Q: A tyrosine stands out from one helix of the target, a DUF86 domain-containing protein from Alphaproteobacteria, at the site where a 63-residue minibinder is modelled.

The target sequence is: MPSSNPKQRYKDIIKSISDIYDDLSDMKFEDLLKDGKTFRSVVYSLQTISEAAVKLGYHAEEHASNVDWRSIRGFGNISRHDYGEVSPVIIWETVHNDLPILVTECQNIIEKLENSPNPDGSNPIKGKL

The starting binder is: DDNRLIVFAWVESEEEMERVVREAIEKARKLWGEDAPLTVKVYKVSPEGKPGSLLPIIIKVNN

The two are predicted to dock like this:
């Protein structure tokens, strides 16, 4: 179901990405393999991003069609039920290759919402109320 | 509050970094307001746009 406050959901994503970067800091991949505590913290933050994407619903595709929102939502489902299936290599690649794009798009969306007649991002559901 | 702006920048001088930081602060103020407490994080990237280290320059605004 779409969020009544899409702007806050994008802020939640930005915060979670910032937390991931803080957790990883100057760590090398080999260090992540040895640090289960940090690994679980990063996975938790990715789950939070996934949940925010679920709450955004179609608003996310409508505002950032170049982001694979379906894959983002799918990560949360897998990781919540089976931490053993979450690959450290995939996490590392996601953090370094995909999260920079995602955070940039979320910040662009917030900027557009601030410049619109409805700056808090709350809209009637597409099609009708 | 957790207002955050994340910037990725390729810079080769202190002057470029200073400009990037100034512009990032301006953008953050437009997004969250002149008086809001906020954190700006600037990450250096290669010319190809890949971060080598996730150690940011951190700027606290209105804290």
């Amino acid at each position: 179901m779409p969020s009544s406050n899409p702007k806050q959901r994008y802020k939640d994503i930005i915060k979670s990405i910032s937390d991931i970067y803080d957790d990883l800091s100057d760590m090398k991949f080999e260090d992540l393999l040895k640090d289960g505590k940090t690994f679980r913290s990063v996975v938790y933050s990715l789950q939070t991003i996934s949940e925010a994407a679920v709450k955004l619903g179609y608003h996310a595709e409508e505002h950032a069609s170049n982001v694979d929102w379906r894959s983002i939502r799918g990560f949360g489902n897998i990781s919540r039920h089976d931490y053993g299936e979450v690959s450290p290599v995939i996490i590392w690649e996601t953090v370094h290759n995909d999260l920079p794009i995602l955070v940039t798009e979320c910040q662009n969306i917030i900027e557009k919402l601030e410049n619109s007649p409805n700056p808090d991002g709350s809209n009637p559901i597409k099609g009708k109320l | 509050d957790d207002n955050r702006l994340i910037v990725f920048a390729w810079v080769e001088s202190e002057e470029e970094m200073e400009r990037v930081v100034r512009e990032a602060i301006e953008k953050a103020r437009k997004l969250w307001g002149e008086d809001a407490p906020l954190t700006v994080k600037v990450y250096k990237v290669s010319p190809e746009g890949k971060p080598g280290s996730l150690l940011p320059i951190i700027i606290k605004v209105n804290n």

What kind of evidence is there for how they fit?

A: Every structure and outcome here is a computer prediction, and none is confirmed by experiment. Each trial makes substitutions in the binder and is compared with the working design, the best so far.

Q: Binder loop residue L54 rests on that tyrosine, target Y21, and on L24 and S25, sharing a backbone hydrogen bond with S25. Binder L55 touches target S25 and D26. What do L54Q and L55E do together?

A: The pair scores far below the starting design, with no reliable placement on the target. Both remove nonpolar surface, and the glutamate may repel target D26, but their effects cannot be separated.

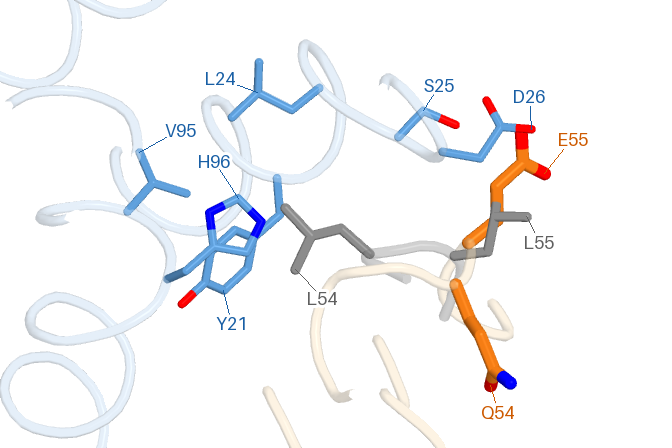
L54Q and L55E overlaid on the earlier pose near target Y21, L24, S25 and D26, with old side chains gray, new ones orange and target residues blue. Dashes in these pictures mark polar contacts in a single prediction; the discussion ignores those that don't recur across predictions.

Q: R4, on the binder's first strand, hydrogen-bonds to target S18 and lies near the positive K15. What about R4D?

A: It scores above the working design and is carried forward. D4 makes no steady contact, so the gain probably comes from removing charge repulsion. The binder shifts: its I6 meets target K15 and its F8 meets I14 and I17, while contacts with target Q107 fall away.

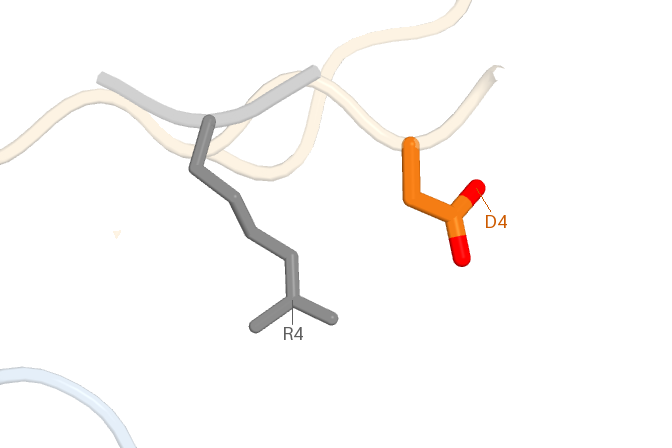
R4D, with the old binder laid onto the new pose and no target residue near enough to draw.

Q: Binder K27, in the helix, forms a salt bridge with target E111. Binder K41, on the second strand, forms one with target D22 and hydrogen-bonds to S18. How do K27L and K41R fare?

A: They score far below the working design, and the pose becomes uncertain. Leucine cannot form a salt bridge, and arginine keeps the charge but changes the geometry; either could be responsible.

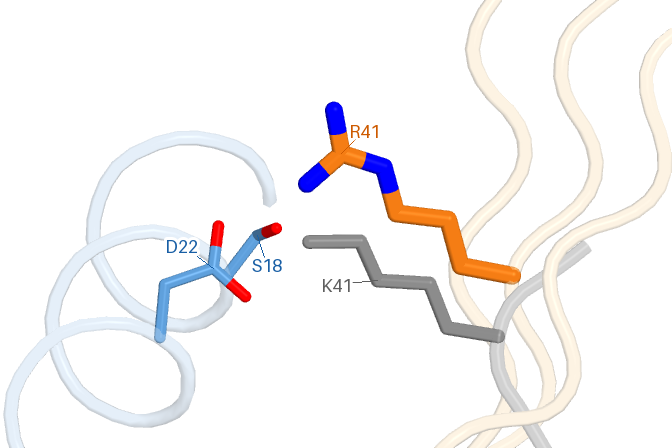
K41R overlaid on the earlier pose beside target S18 and D22.

Q: Y43, also on the binder's second strand, lies against target Y21. What happens with Y43R?

A: This variant scores far below, without a dependable pose. A flexible, charged chain is probably a poor replacement for one ring resting on another.

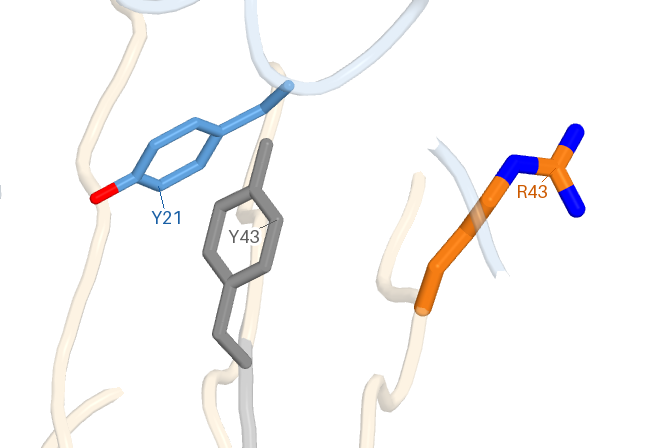
Y43R overlaid on the earlier pose beside target Y21.

Q: Binder V7, on the first strand, grazes target Q107, and loop residue P51 sits on target P100. What comes of V7I with P51E?

A: Together they score far below, leaving the binder's position unresolved. Glutamate may loosen the loop and put charge against a nonpolar ring, though the bulkier isoleucine could also contribute.

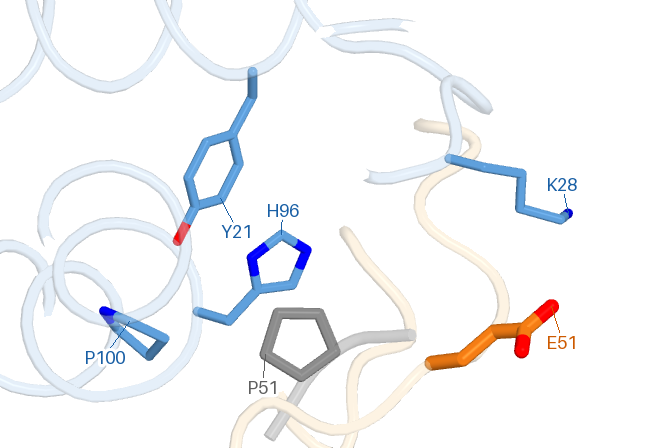
P51E overlaid on the earlier pose near target Y21, K28, H96 and P100.

Q: Binder I6, on the first strand, touches target I14, K15 and S18, while binder Y43 meets target Y21. What about I6L with Y43Q?

A: Far below the working design is where this pair scores, with no trustworthy pose. Losing the ring at 43 is a plausible cause, as with Y43R, but the trial does not isolate it.

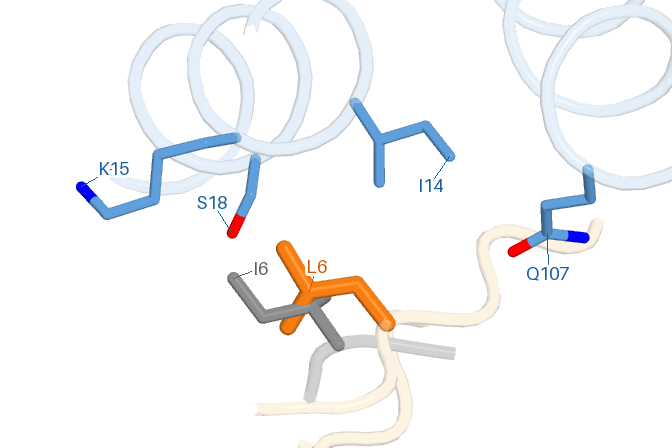
I6L overlaid on the earlier pose near target I14, K15, S18 and Q107.

Q: Binder L5, on the first strand, only brushes target K11, and loop residue S53 brushes target S25 and D26. How do L5F and S53L do?

A: They score above the working design, and both are kept. F5 lies on target Q107, while L53 just reaches target K28. The pose shifts: binder N3 hydrogen-bonds to target K11, and binder D4 gains a salt bridge with K15 and a hydrogen bond to S18, as binder I6 and F8 leave target I14. The ring's broad face may help, but neither substitution can take sole credit.

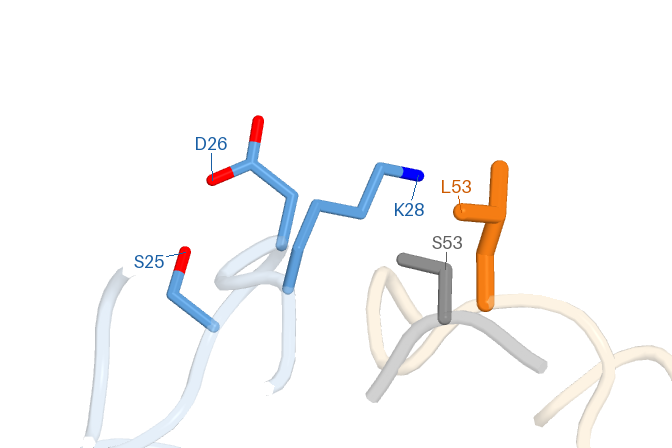
S53L beside target S25, D26 and K28.

Q: L31, in the binder's helix, nestles against target Q107, I110 and E111. What does L31N do?

A: It scores far below. N31 hydrogen-bonds to the backbone of target Q107 and still touches E111, but loses I110. Binder W32 also leaves target K7, and binder L54 leaves H96. The new bond apparently cannot repay the lost nonpolar packing.

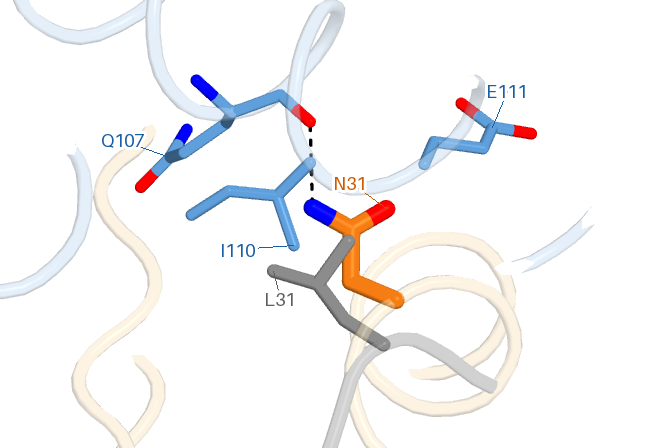
L31N near target Q107, I110 and E111.

Q: Binder L54 now contacts target Y21, L24 and H96. And L54K?

A: The lysine variant scores far below the working design. K54 holds no stable contact, probably because its charge is better off in water than on this largely nonpolar patch. That suggests L54Q could have contributed to the earlier loss.

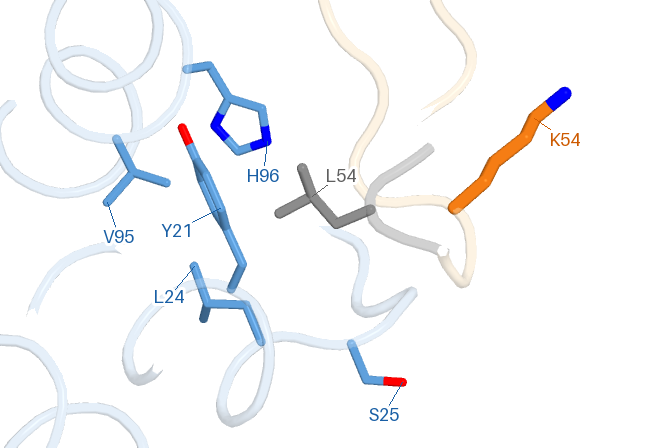
L54K near target Y21, L24, S25, V95 and H96.

Q: With binder Y43 still against target Y21, what is the effect of Y43I?

A: It scores far below, and no convincing pose emerges. Since a nonpolar replacement fares like the charged one, the position seems to need tyrosine's flat ring or its reach.

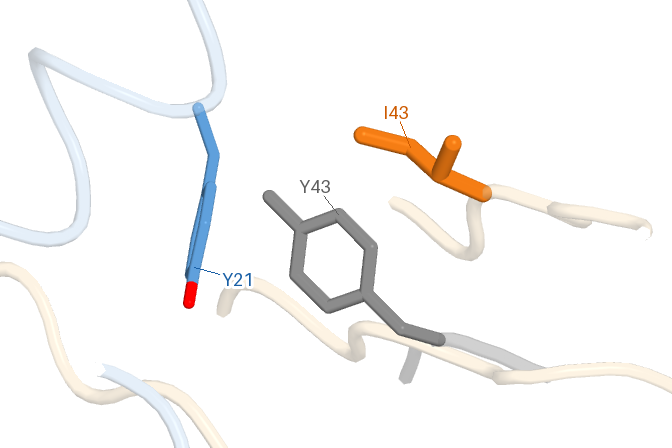
Y43I overlaid on the earlier pose beside target Y21.

Q: Binder I6 now touches target S18 and V103, and its backbone hydrogen-bonds to Q107. What about I6V?

A: Valine scores below the working design. It keeps target V103 and the backbone bond but loses S18, so it is probably too short to span the space between the target's helices.

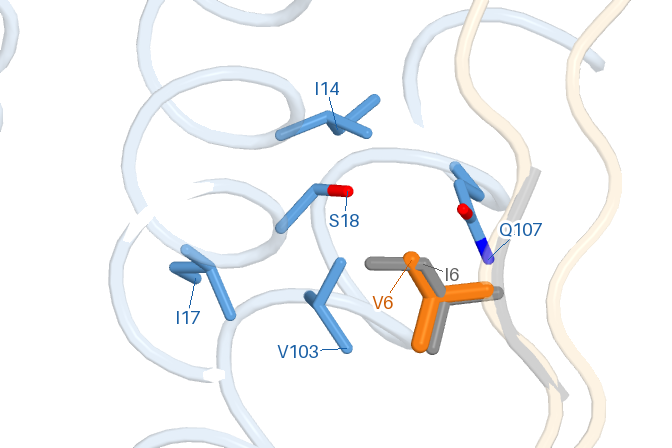
I6V among target I14, I17, S18, V103 and Q107.

Q: Beside binder I6 and its contacts with target S18, V103 and Q107, binder F8 lies on target Y21, P100 and V103. How do I6S and F8M fare?

A: The combination scores far below and has no settled pose. Serine is small and polar and methionine lacks a ring, so both may thin the nonpolar center, in unknown proportions.

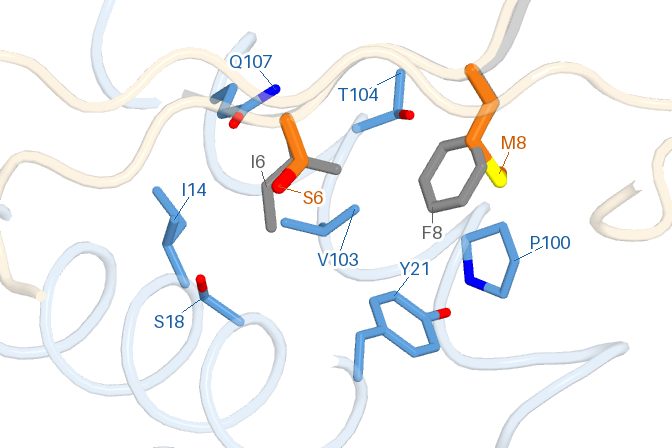
I6S and F8M overlaid on the earlier pose near target S18, Y21, P100, V103 and Q107.

Q: Binder F5 rests on target Q107, and loop residue K50 has only glancing contact with target N97. What follows from F5I with K50D?

A: This design scores far below, its placement uncertain. The lost ring or the reversed charge could be the cause; the contacts do not say which.

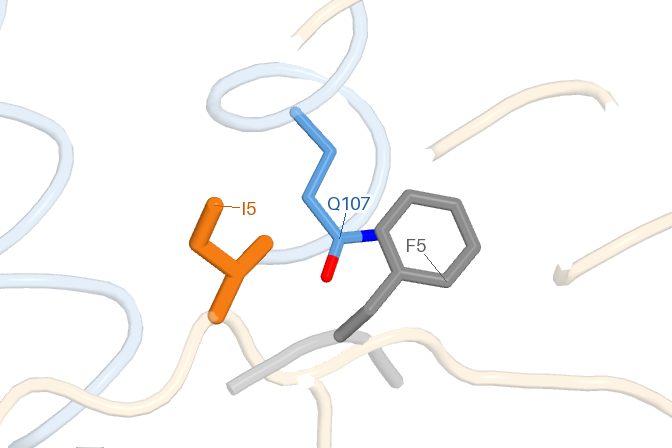
F5I overlaid on the earlier pose beside target Q107.

Q: Starting again from binder F5 on target Q107, what does F5Y do?

A: It scores about level with the working design, which keeps F5. Y5 lies on target Q107 too, so the ring seems to make the contact while the hydroxyl adds little.

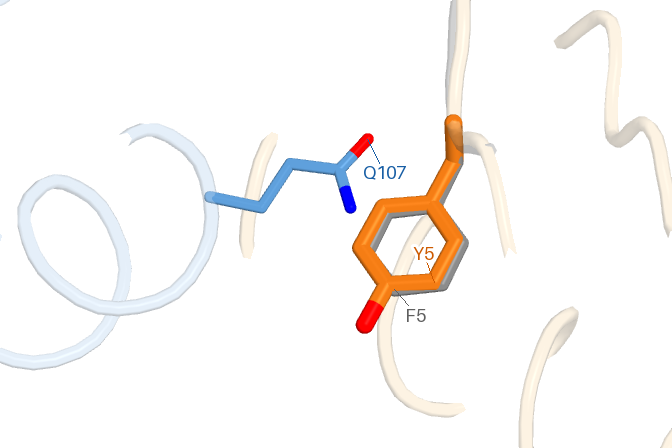
F5Y beside target Q107.

Q: Binder L31 sits against target Q107, I110 and E111. How about L31Y?

A: Tyrosine here scores far below. The pose moves, and Y31 touches target E111 and E114 but neither Q107 nor I110. Binder W32 and L54 again lose target K7 and H96. Both replacements at 31 give up I110, suggesting that leucine's size and nonpolar character each matter.

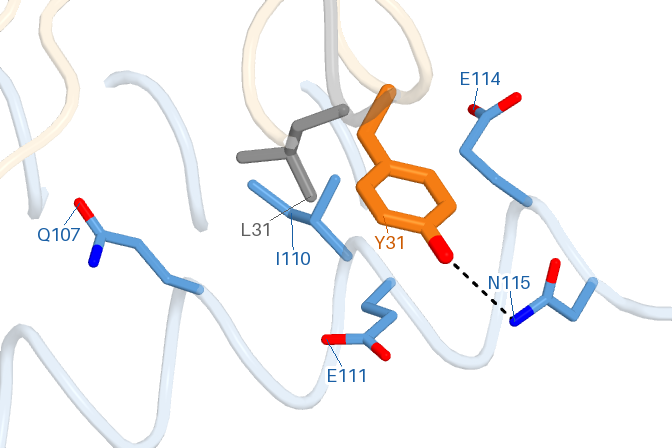
L31Y near target Q107, I110, E111, E114 and N115.

Q: Binder I6 contacts target S18 and V103, with its backbone bonded to Q107. What does I6L do alone?

A: It scores above the working design and is carried forward. L6 keeps those contacts and adds target Y21, while binder L55 gains target S25. Branching farther from the backbone probably lets leucine fill the space better. This points toward Y43Q as the trouble in the earlier pairing, although the surrounding design has since changed.

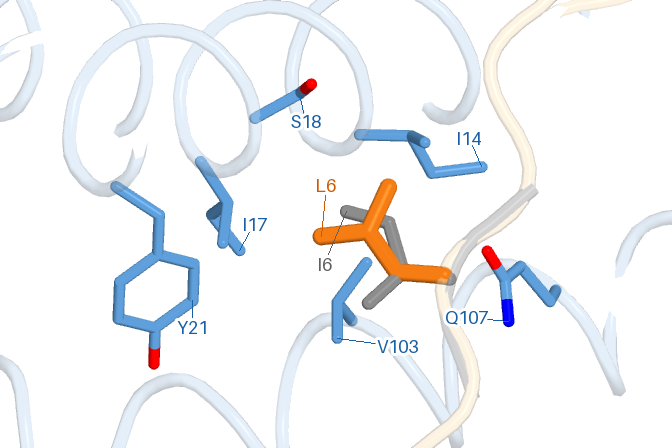
I6L among target I14, I17, S18, Y21, V103 and Q107.

Q: Binder F5 lies on target Q107, and K30, in the binder's helix, skims target E114. What about F5L with K30R?

A: These score far below. L5 still touches target Q107 and R30 forms a salt bridge with E111, but binder W32 loses target K7 and binder L55 loses S25. Removing the ring may be costly, though the arginine could also disturb the fit.

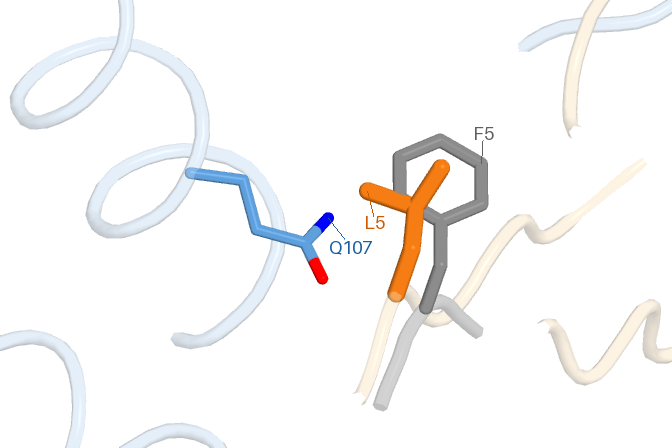
F5L beside target Q107.

Q: Binder P51 rests on target H96 and P100, and binder F5 on target Q107. How does F5L fare with P51L?

A: The result scores far below the working design. L5 keeps target Q107, and L51 keeps proline's contacts while adding Y21. However, binder L31 loses target Q107, W32 loses K7 and L55 loses S25. F5L is the common suspect in both pairings, but proline's rigidity may matter too.

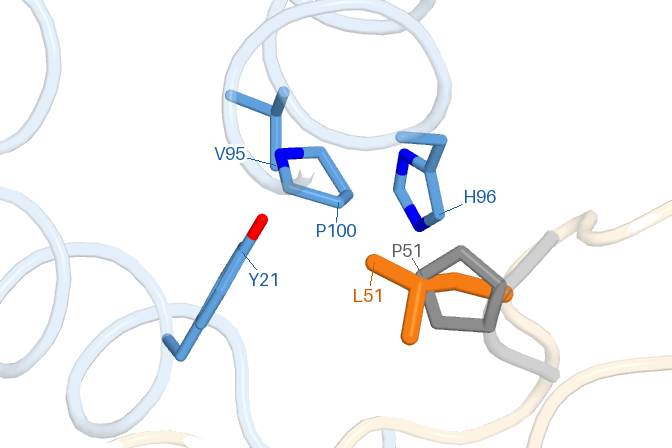
P51L near target Y21, V95, H96 and P100.

Q: Which design is best overall?

A: The one carrying R4D, L5F, I6L and S53L, which scores far above the start and has a confidently predicted interface.

Its sequence is: DDNDFLVFAWVESEEEMERVVREAIEKARKLWGEDAPLTVKVYKVSPEGKPGLLLPIIIKVNN

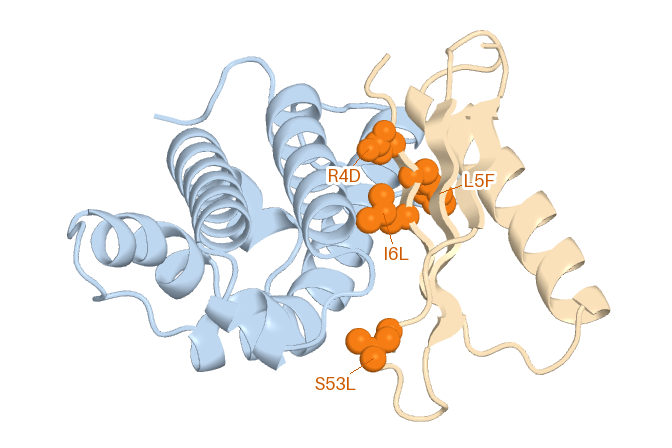
The whole final complex, with the target pale blue, the binder pale orange and side chains that differ from the start as orange spheres.

Q: What does this target want from a binder?

A: The predictions favor nonpolar side chains of the right shape around target Y21, P100 and V103: leucine at binder position 6, tyrosine at 43 and, on less direct evidence, phenylalanine at 8 and proline at 51. Leucine at 54 is also preferred to lysine, although it makes no steady contact in the final model. Target Q107 appears to suit an aromatic ring at binder position 5, and target I110 a leucine at 31, with binder W32 alongside.

At the polar rim, they favor aspartate over arginine at binder position 4, near target K15 and S18. Binder K41 keeps its salt bridge with target D22, though it is never varied alone. They disfavor shortening position 6, removing the ring at 43, and putting polar or oversized residues at 31. An added hydrogen bond or salt bridge does not rescue the variants here that lose packing elsewhere.